Designing a minibinder against the bacterial cell filamentation protein Fic

The starting design was a 70-residue minibinder that laid two strands and a helix against the bacterial cell filamentation protein Fic.

Target sequence: MYSYKPLENKLKELDLTKSDLTTQLGISSRTVAKISKGEKIANNVLVKIADFLHCNPDDLFREVCENHFLQILREEKEAKISGGLYHELQVRMTYNSNHIEGSKLTEDQTRLIFETRTIAVGDGIPVDDIIETSNHFRAIDYVIDKALEPLSENIIKHLHLLLKQGTKDSSLDWFAVGDYKKRANTVGGRETCKPSEVHKAMDKLVTNFNSKSDITIDDIIELHADFEYIHPFQDGNGRVGRLIALKECLRFNIIPFIIEDSKKSFYYRGLANWNQEKGWLRDTCLDGQDTFKRILKVLDIHE

Starting binder sequence: SPVVLVIERDADGDVVFRVVGDLQTPEDLAALRDILRQARDAGLTIIDANVAEGIERLLRLYPEYDERNQ

All structures and outcomes here were computed, and none was measured. Residues numbered above 100 belong to Fic, and the others to the binder.

The binder's first strand paired with a Fic strand, with backbone hydrogen bonds from V3, L5 and I7 to V121, I119 and R117, respectively. V15 and F17 on the second strand covered Fic's hydrophobic V127, I130 and I131, while A31, I35 and Q38 on the first helix lay along the stretch from V121 to V127. R9 and residues 12 to 14 met a polar patch formed by S134, N135, R138 and Q165. Each candidate was built from the best design so far, called the reference, and compared with it.

1. Once V4N, L5Y and F17L were made, the binder was predicted to grip Fic far more loosely than the reference did. V4 and L5 had packed along Fic's T118 to V121, and F17 against V127 and I130. Disturbing these hydrophobic contacts was a plausible cause, but no reliable pose emerged to confirm it.

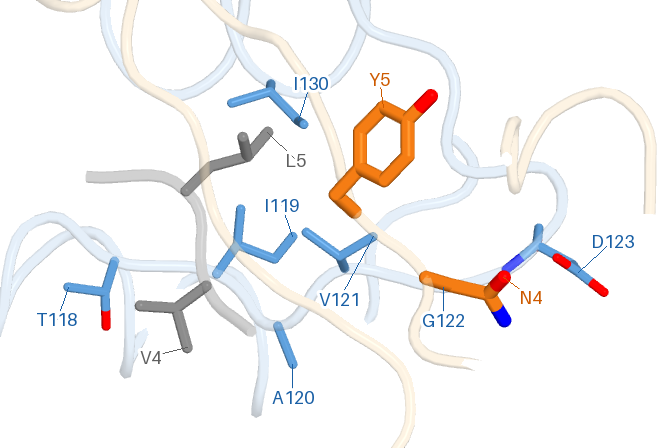
L5Y and V4N laid onto the earlier pose near Fic's T118 to V121, with old side chains gray, new ones orange and target residues blue. Dashes in these pictures mark polar contacts in a single prediction; the text goes by what most predictions agree on, which may be fewer bonds.

2. With G13D and D48A, the binder appeared in the prediction to bind more tightly. G13 on the second strand had reached R138 and Q165 through its backbone. Aspartate kept the Q165 bond and formed a salt bridge with the positive R138. Position 48 in the second helix had no stable contact before or after, though its contribution could not be excluded. Both edits entered the reference.

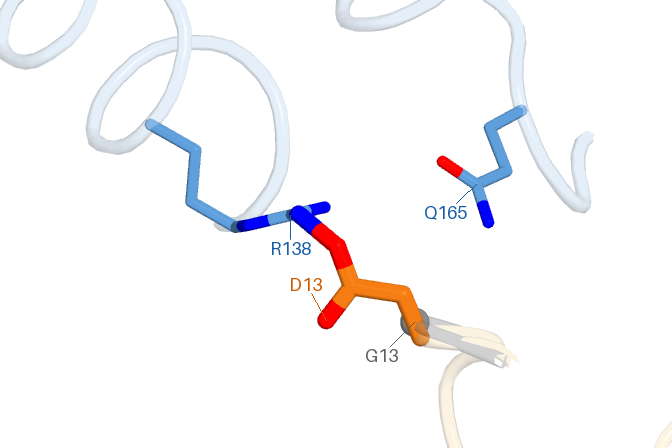
G13D beside Fic's R138 and Q165.

3. Taken together, D13M, I35V and Q38L appeared to disfavor predicted binding strongly. Methionine rested against R138 but could not form the salt bridge. L38 still touched V127, yet gave up glutamine's hydrogen bond to that residue's backbone and its contact with P126. V35 stayed against V121. The lost polar interactions were a likely cost.

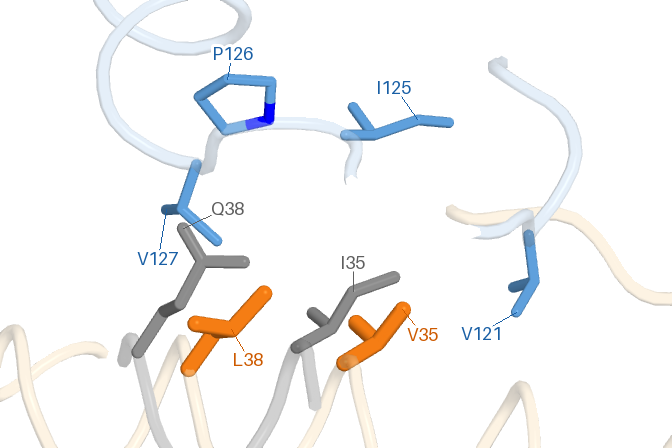
Q38L and I35V with Fic's V121, I125, P126 and V127.

4. I'd call the set L5I, A42G, L44H and Y62H a predicted winner for binding. In a binder loop, H44 kept leucine's contact with I131 and added packing and a backbone hydrogen bond at Fic's G166, which may have supplied the gain. I5 preserved its strand pairing but no longer packed against I119. Neither G42 nor H62 held a stable contact. All four edits were carried forward.

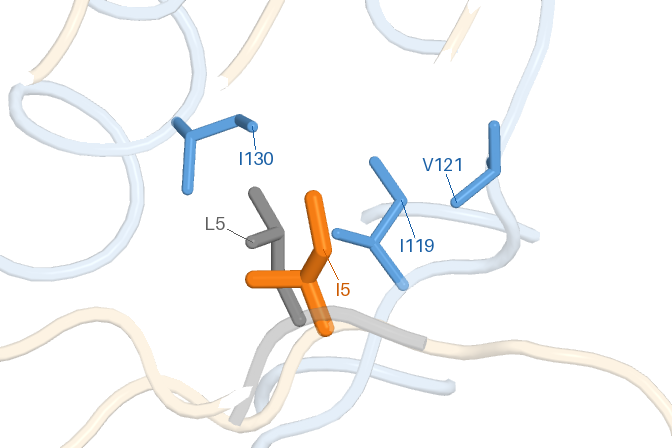
L5I with Fic's I119, V121 and I130.

5. Next to the reference, the variant with I7L, Q38R and H44N was predicted to bind worse. L7 kept its backbone bond to R117 but lost I113 and T118. R38 no longer bonded to the V127 backbone, and N44 exchanged I131 and G166 for V127 and D128. The new contacts apparently did not repay those lost.

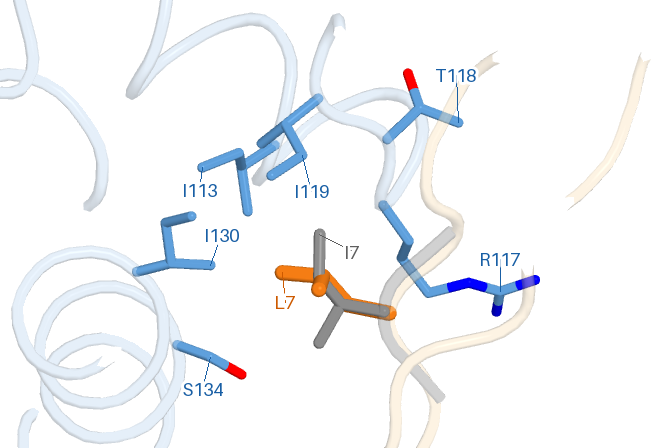
I7L among Fic's I113, R117, T118 and I130.

6. R9K and F17W made computed binding much weaker. R9 had hydrogen-bonded to S134 and N135, and F17 had leaned on V127 and I131. The binder shifted, and neither replacement found a lasting contact. Lysine offers less hydrogen-bonding reach than arginine, and tryptophan may have been too bulky, but their effects could not be separated.

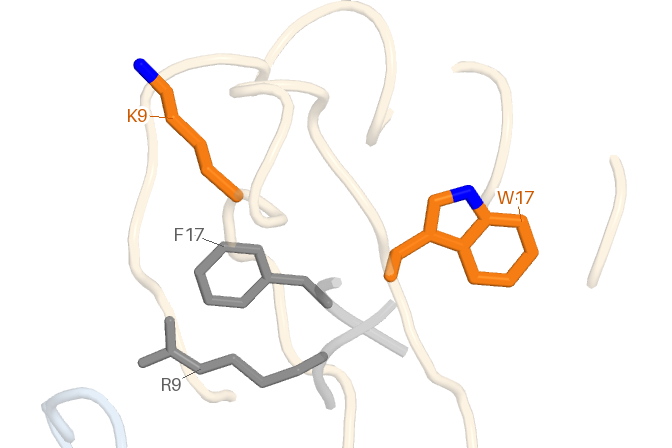
R9K and F17W, with the old binder laid onto the new pose and no Fic residue near enough to draw.

7. Once D13G, F17L and Q38E were made, the modelled grip was far looser than the reference's. No dependable pose was available to explain why. Glycine necessarily removed the R138 salt bridge, leucine took away the ring beside V127, and glutamate put a charge where an amide had bonded to Fic's backbone. F17L had also been in candidate 1, which made it a suspect.

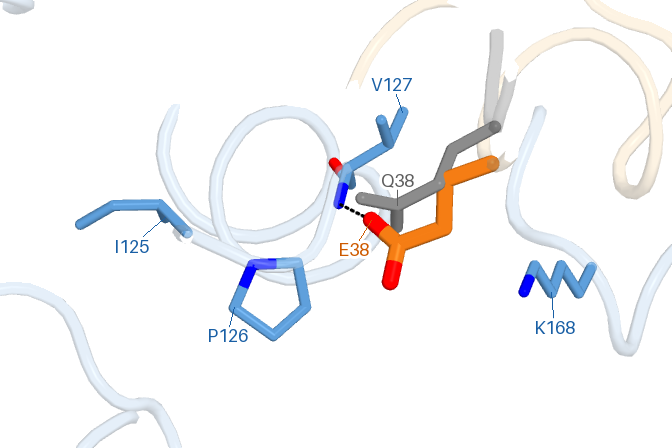
Q38E with Fic's I125, P126, V127 and K168.

8. With D28Q, D34E, H44L and D66E, the binder was predicted to bind much less tightly. Positions 28 and 34 on the first helix at most grazed Fic, and loop position 66 had no stable contact. L44 retained I131 but lost both interactions with G166. This reinforced the case for histidine, without isolating it.

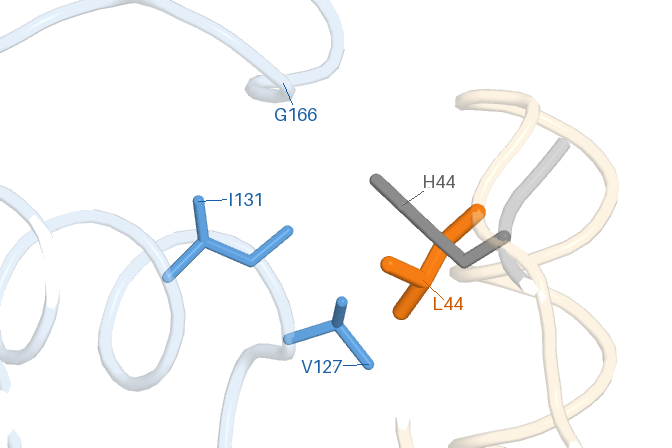
H44L with Fic's V127, I131 and G166.

9. Taken as a group, I5L, D13E and A39M appeared to disfavor binding in the model. L5 regained its packing against I119, E13 kept a salt bridge to R138, and M39 on the first helix settled against V127, which alanine had only brushed. These contacts looked reasonable and did not explain the decline.

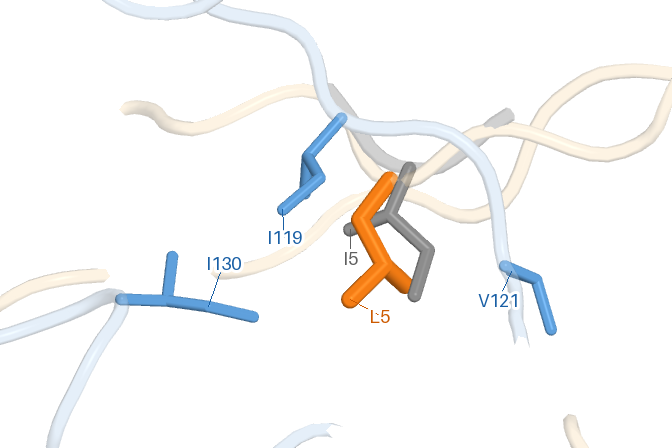
I5L beside Fic's I119, V121 and I130.

10. I'd call D13E, D28H, D34V and I35Y together about neutral for predicted binding. This time E13 bonded to Q165 through its backbone and made no salt bridge. Y35 still covered V121 and V127, though not I125, and positions 28 and 34 remained peripheral. Position 35 thus seemed to have room for a ring. The reference was unchanged.

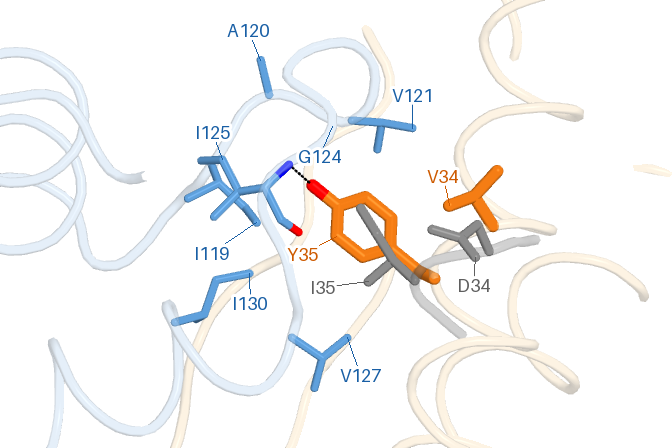
I35Y and D34V near Fic's V121, G124, I125 and V127.

11. Next to the reference, the variant with I5L, D13G and I46T was predicted to bind better. L5 again packed against both I119 and V121, and G13 replaced the salt bridge with backbone bonds to R138 and Q165. Position 46 in the second helix had no stable contact in either form. No single edit could take the credit, but the salt bridge was evidently dispensable. This candidate became the reference.

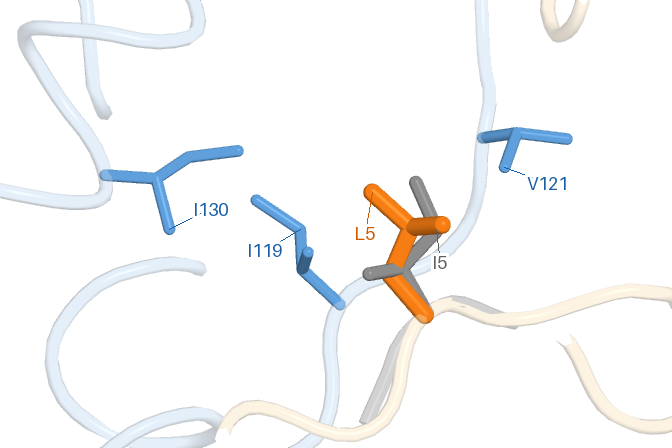
I5L facing Fic's I119, V121 and I130.

12. V4I, R9Q and A31P left computed binding essentially no different. I4 touched only T118, where valine had also reached I119 and A120, and P31 kept alanine's contacts with V121 and G122. Q9 lost the bonds to S134 and N135 but also removed a positive charge beside R138, so those effects may have cancelled. The edits were not kept.

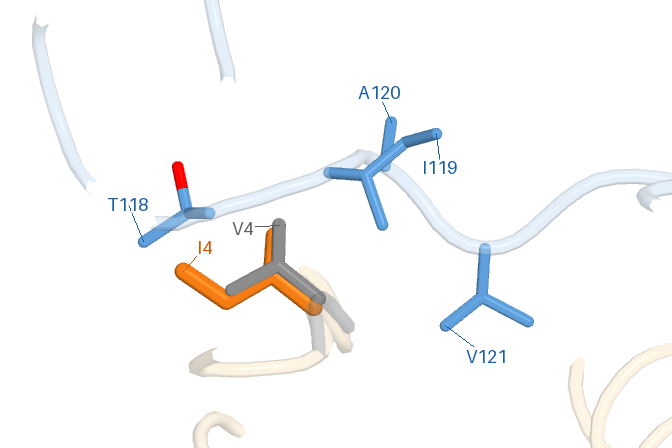
V4I alongside Fic's T118 to V121.

13. Once L5S, D28V and I35L were made, the binder was expected to grip Fic far more loosely. S5 kept the backbone bond to I119 but lost the side-chain packing against I119 and V121. L35 also let go of V121, while position 28 still only grazed it. Strand pairing seemed insufficient without hydrophobic cover over this patch.

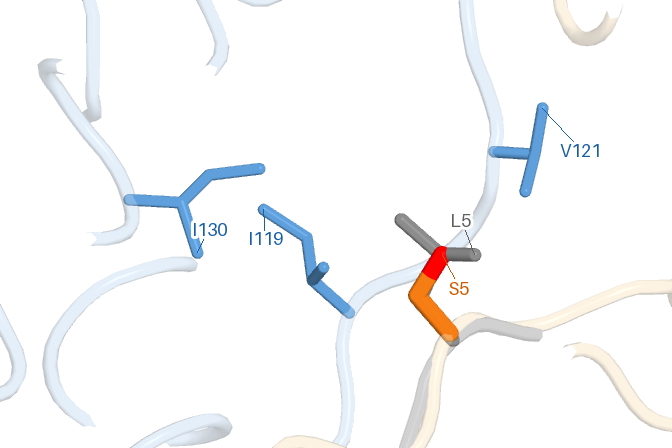
L5S with Fic's I119, V121 and I130.

14. With V6M and I7V, the modelled binder appeared to bind about as tightly as before. On the first strand, M6 lay against R117 and T118, which valine had scarcely reached, while the shorter V7 lost I113 but retained R117 and I130. Gain and loss may have balanced, and the reference stood.

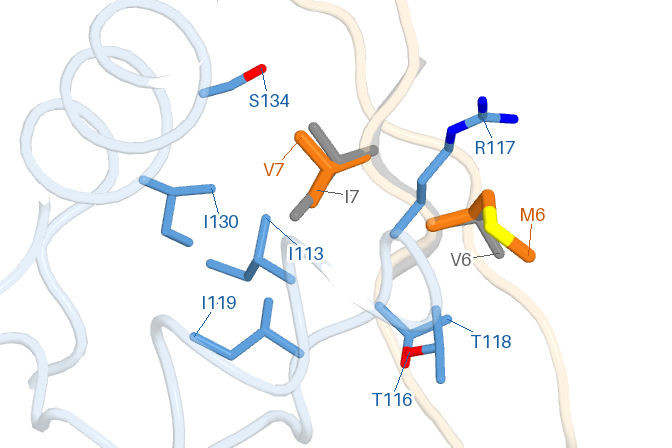
I7V and V6M among Fic's I113, R117, T118 and I130.

15. Taken as a pair, V15I and H44W appeared neutral for predicted binding. I15 added S134 to its contact with I131. Like histidine, W44 touched I131, T167 and K168 and bonded to the G166 backbone. It also packed against V127 and D128, but lost the hydrogen bond to D128. The extra packing brought no clear gain, and neither edit was kept.

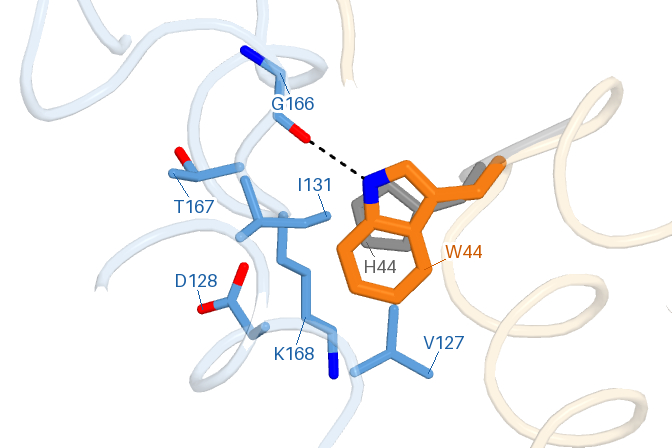
H44W among Fic's V127, D128, I131, G166, T167 and K168.

16. I'd call the set L5M, F17Y and D34T a predicted loser for binding. M5 and Y17 kept their predecessors' partners, and T34 lost only a glancing contact with G124. Elsewhere, A31 lost G122 and Q38 lost its bond to the I125 backbone. Tyrosine's hydroxyl may have suited the hydrophobic patch poorly, but the contacts left the cause uncertain.

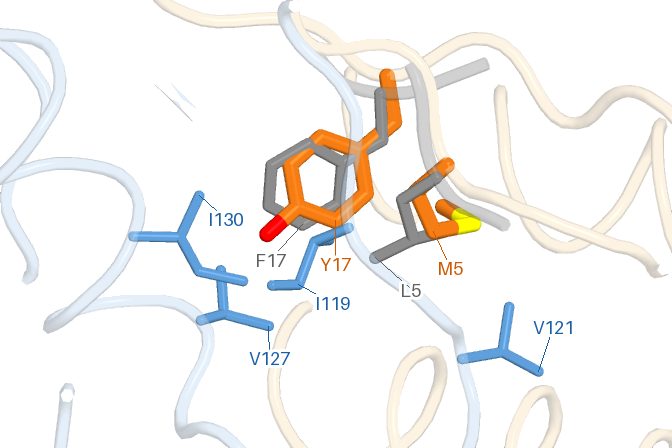
L5M and F17Y with Fic's I119, V121, V127 and I130.

The best design was candidate 11, predicted to bind far better than the start and modelled with a confident interface. It carried A42G, L44H, I46T, D48A and Y62H, with positions 5 and 13 back at their original residues.

Final binder sequence: SPVVLVIERDADGDVVFRVVGDLQTPEDLAALRDILRQARDGGHTTIAANVAEGIERLLRLHPEYDERNQ

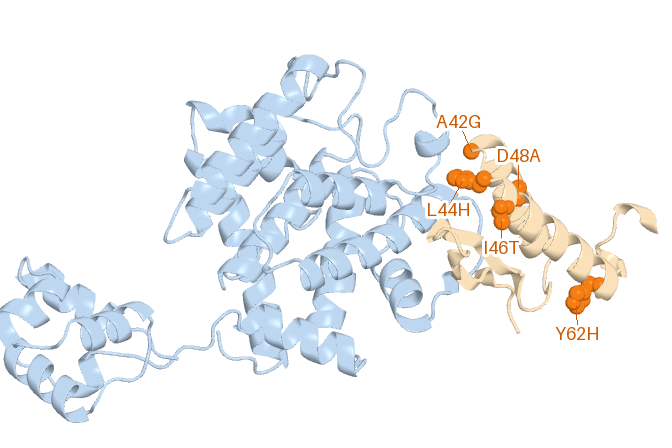
The final complex, with Fic pale blue, the binder pale orange and side chains that differ from the start as orange spheres.

The predictions favored a binder that paired its first strand with Fic's R117 to I119 and covered the neighboring hydrophobic surface. That meant leucine or isoleucine at 5, isoleucine or valine at 4, 7 and 15, phenylalanine at 17, and a large side chain at 35 that reached V121. They also favored hydrogen bonds to Fic's backbone, from glutamine at 38 and from a ring with an NH group, histidine or tryptophan, at 44. The polar patch was more forgiving, accepting arginine or glutamine at 9 and glycine or aspartate at 13.

Because edits always came in groups, the warnings remained inferences. The predictions disfavored designs with serine or tyrosine at 5, any tested replacement for F17 or Q38, or leucine or asparagine in place of H44.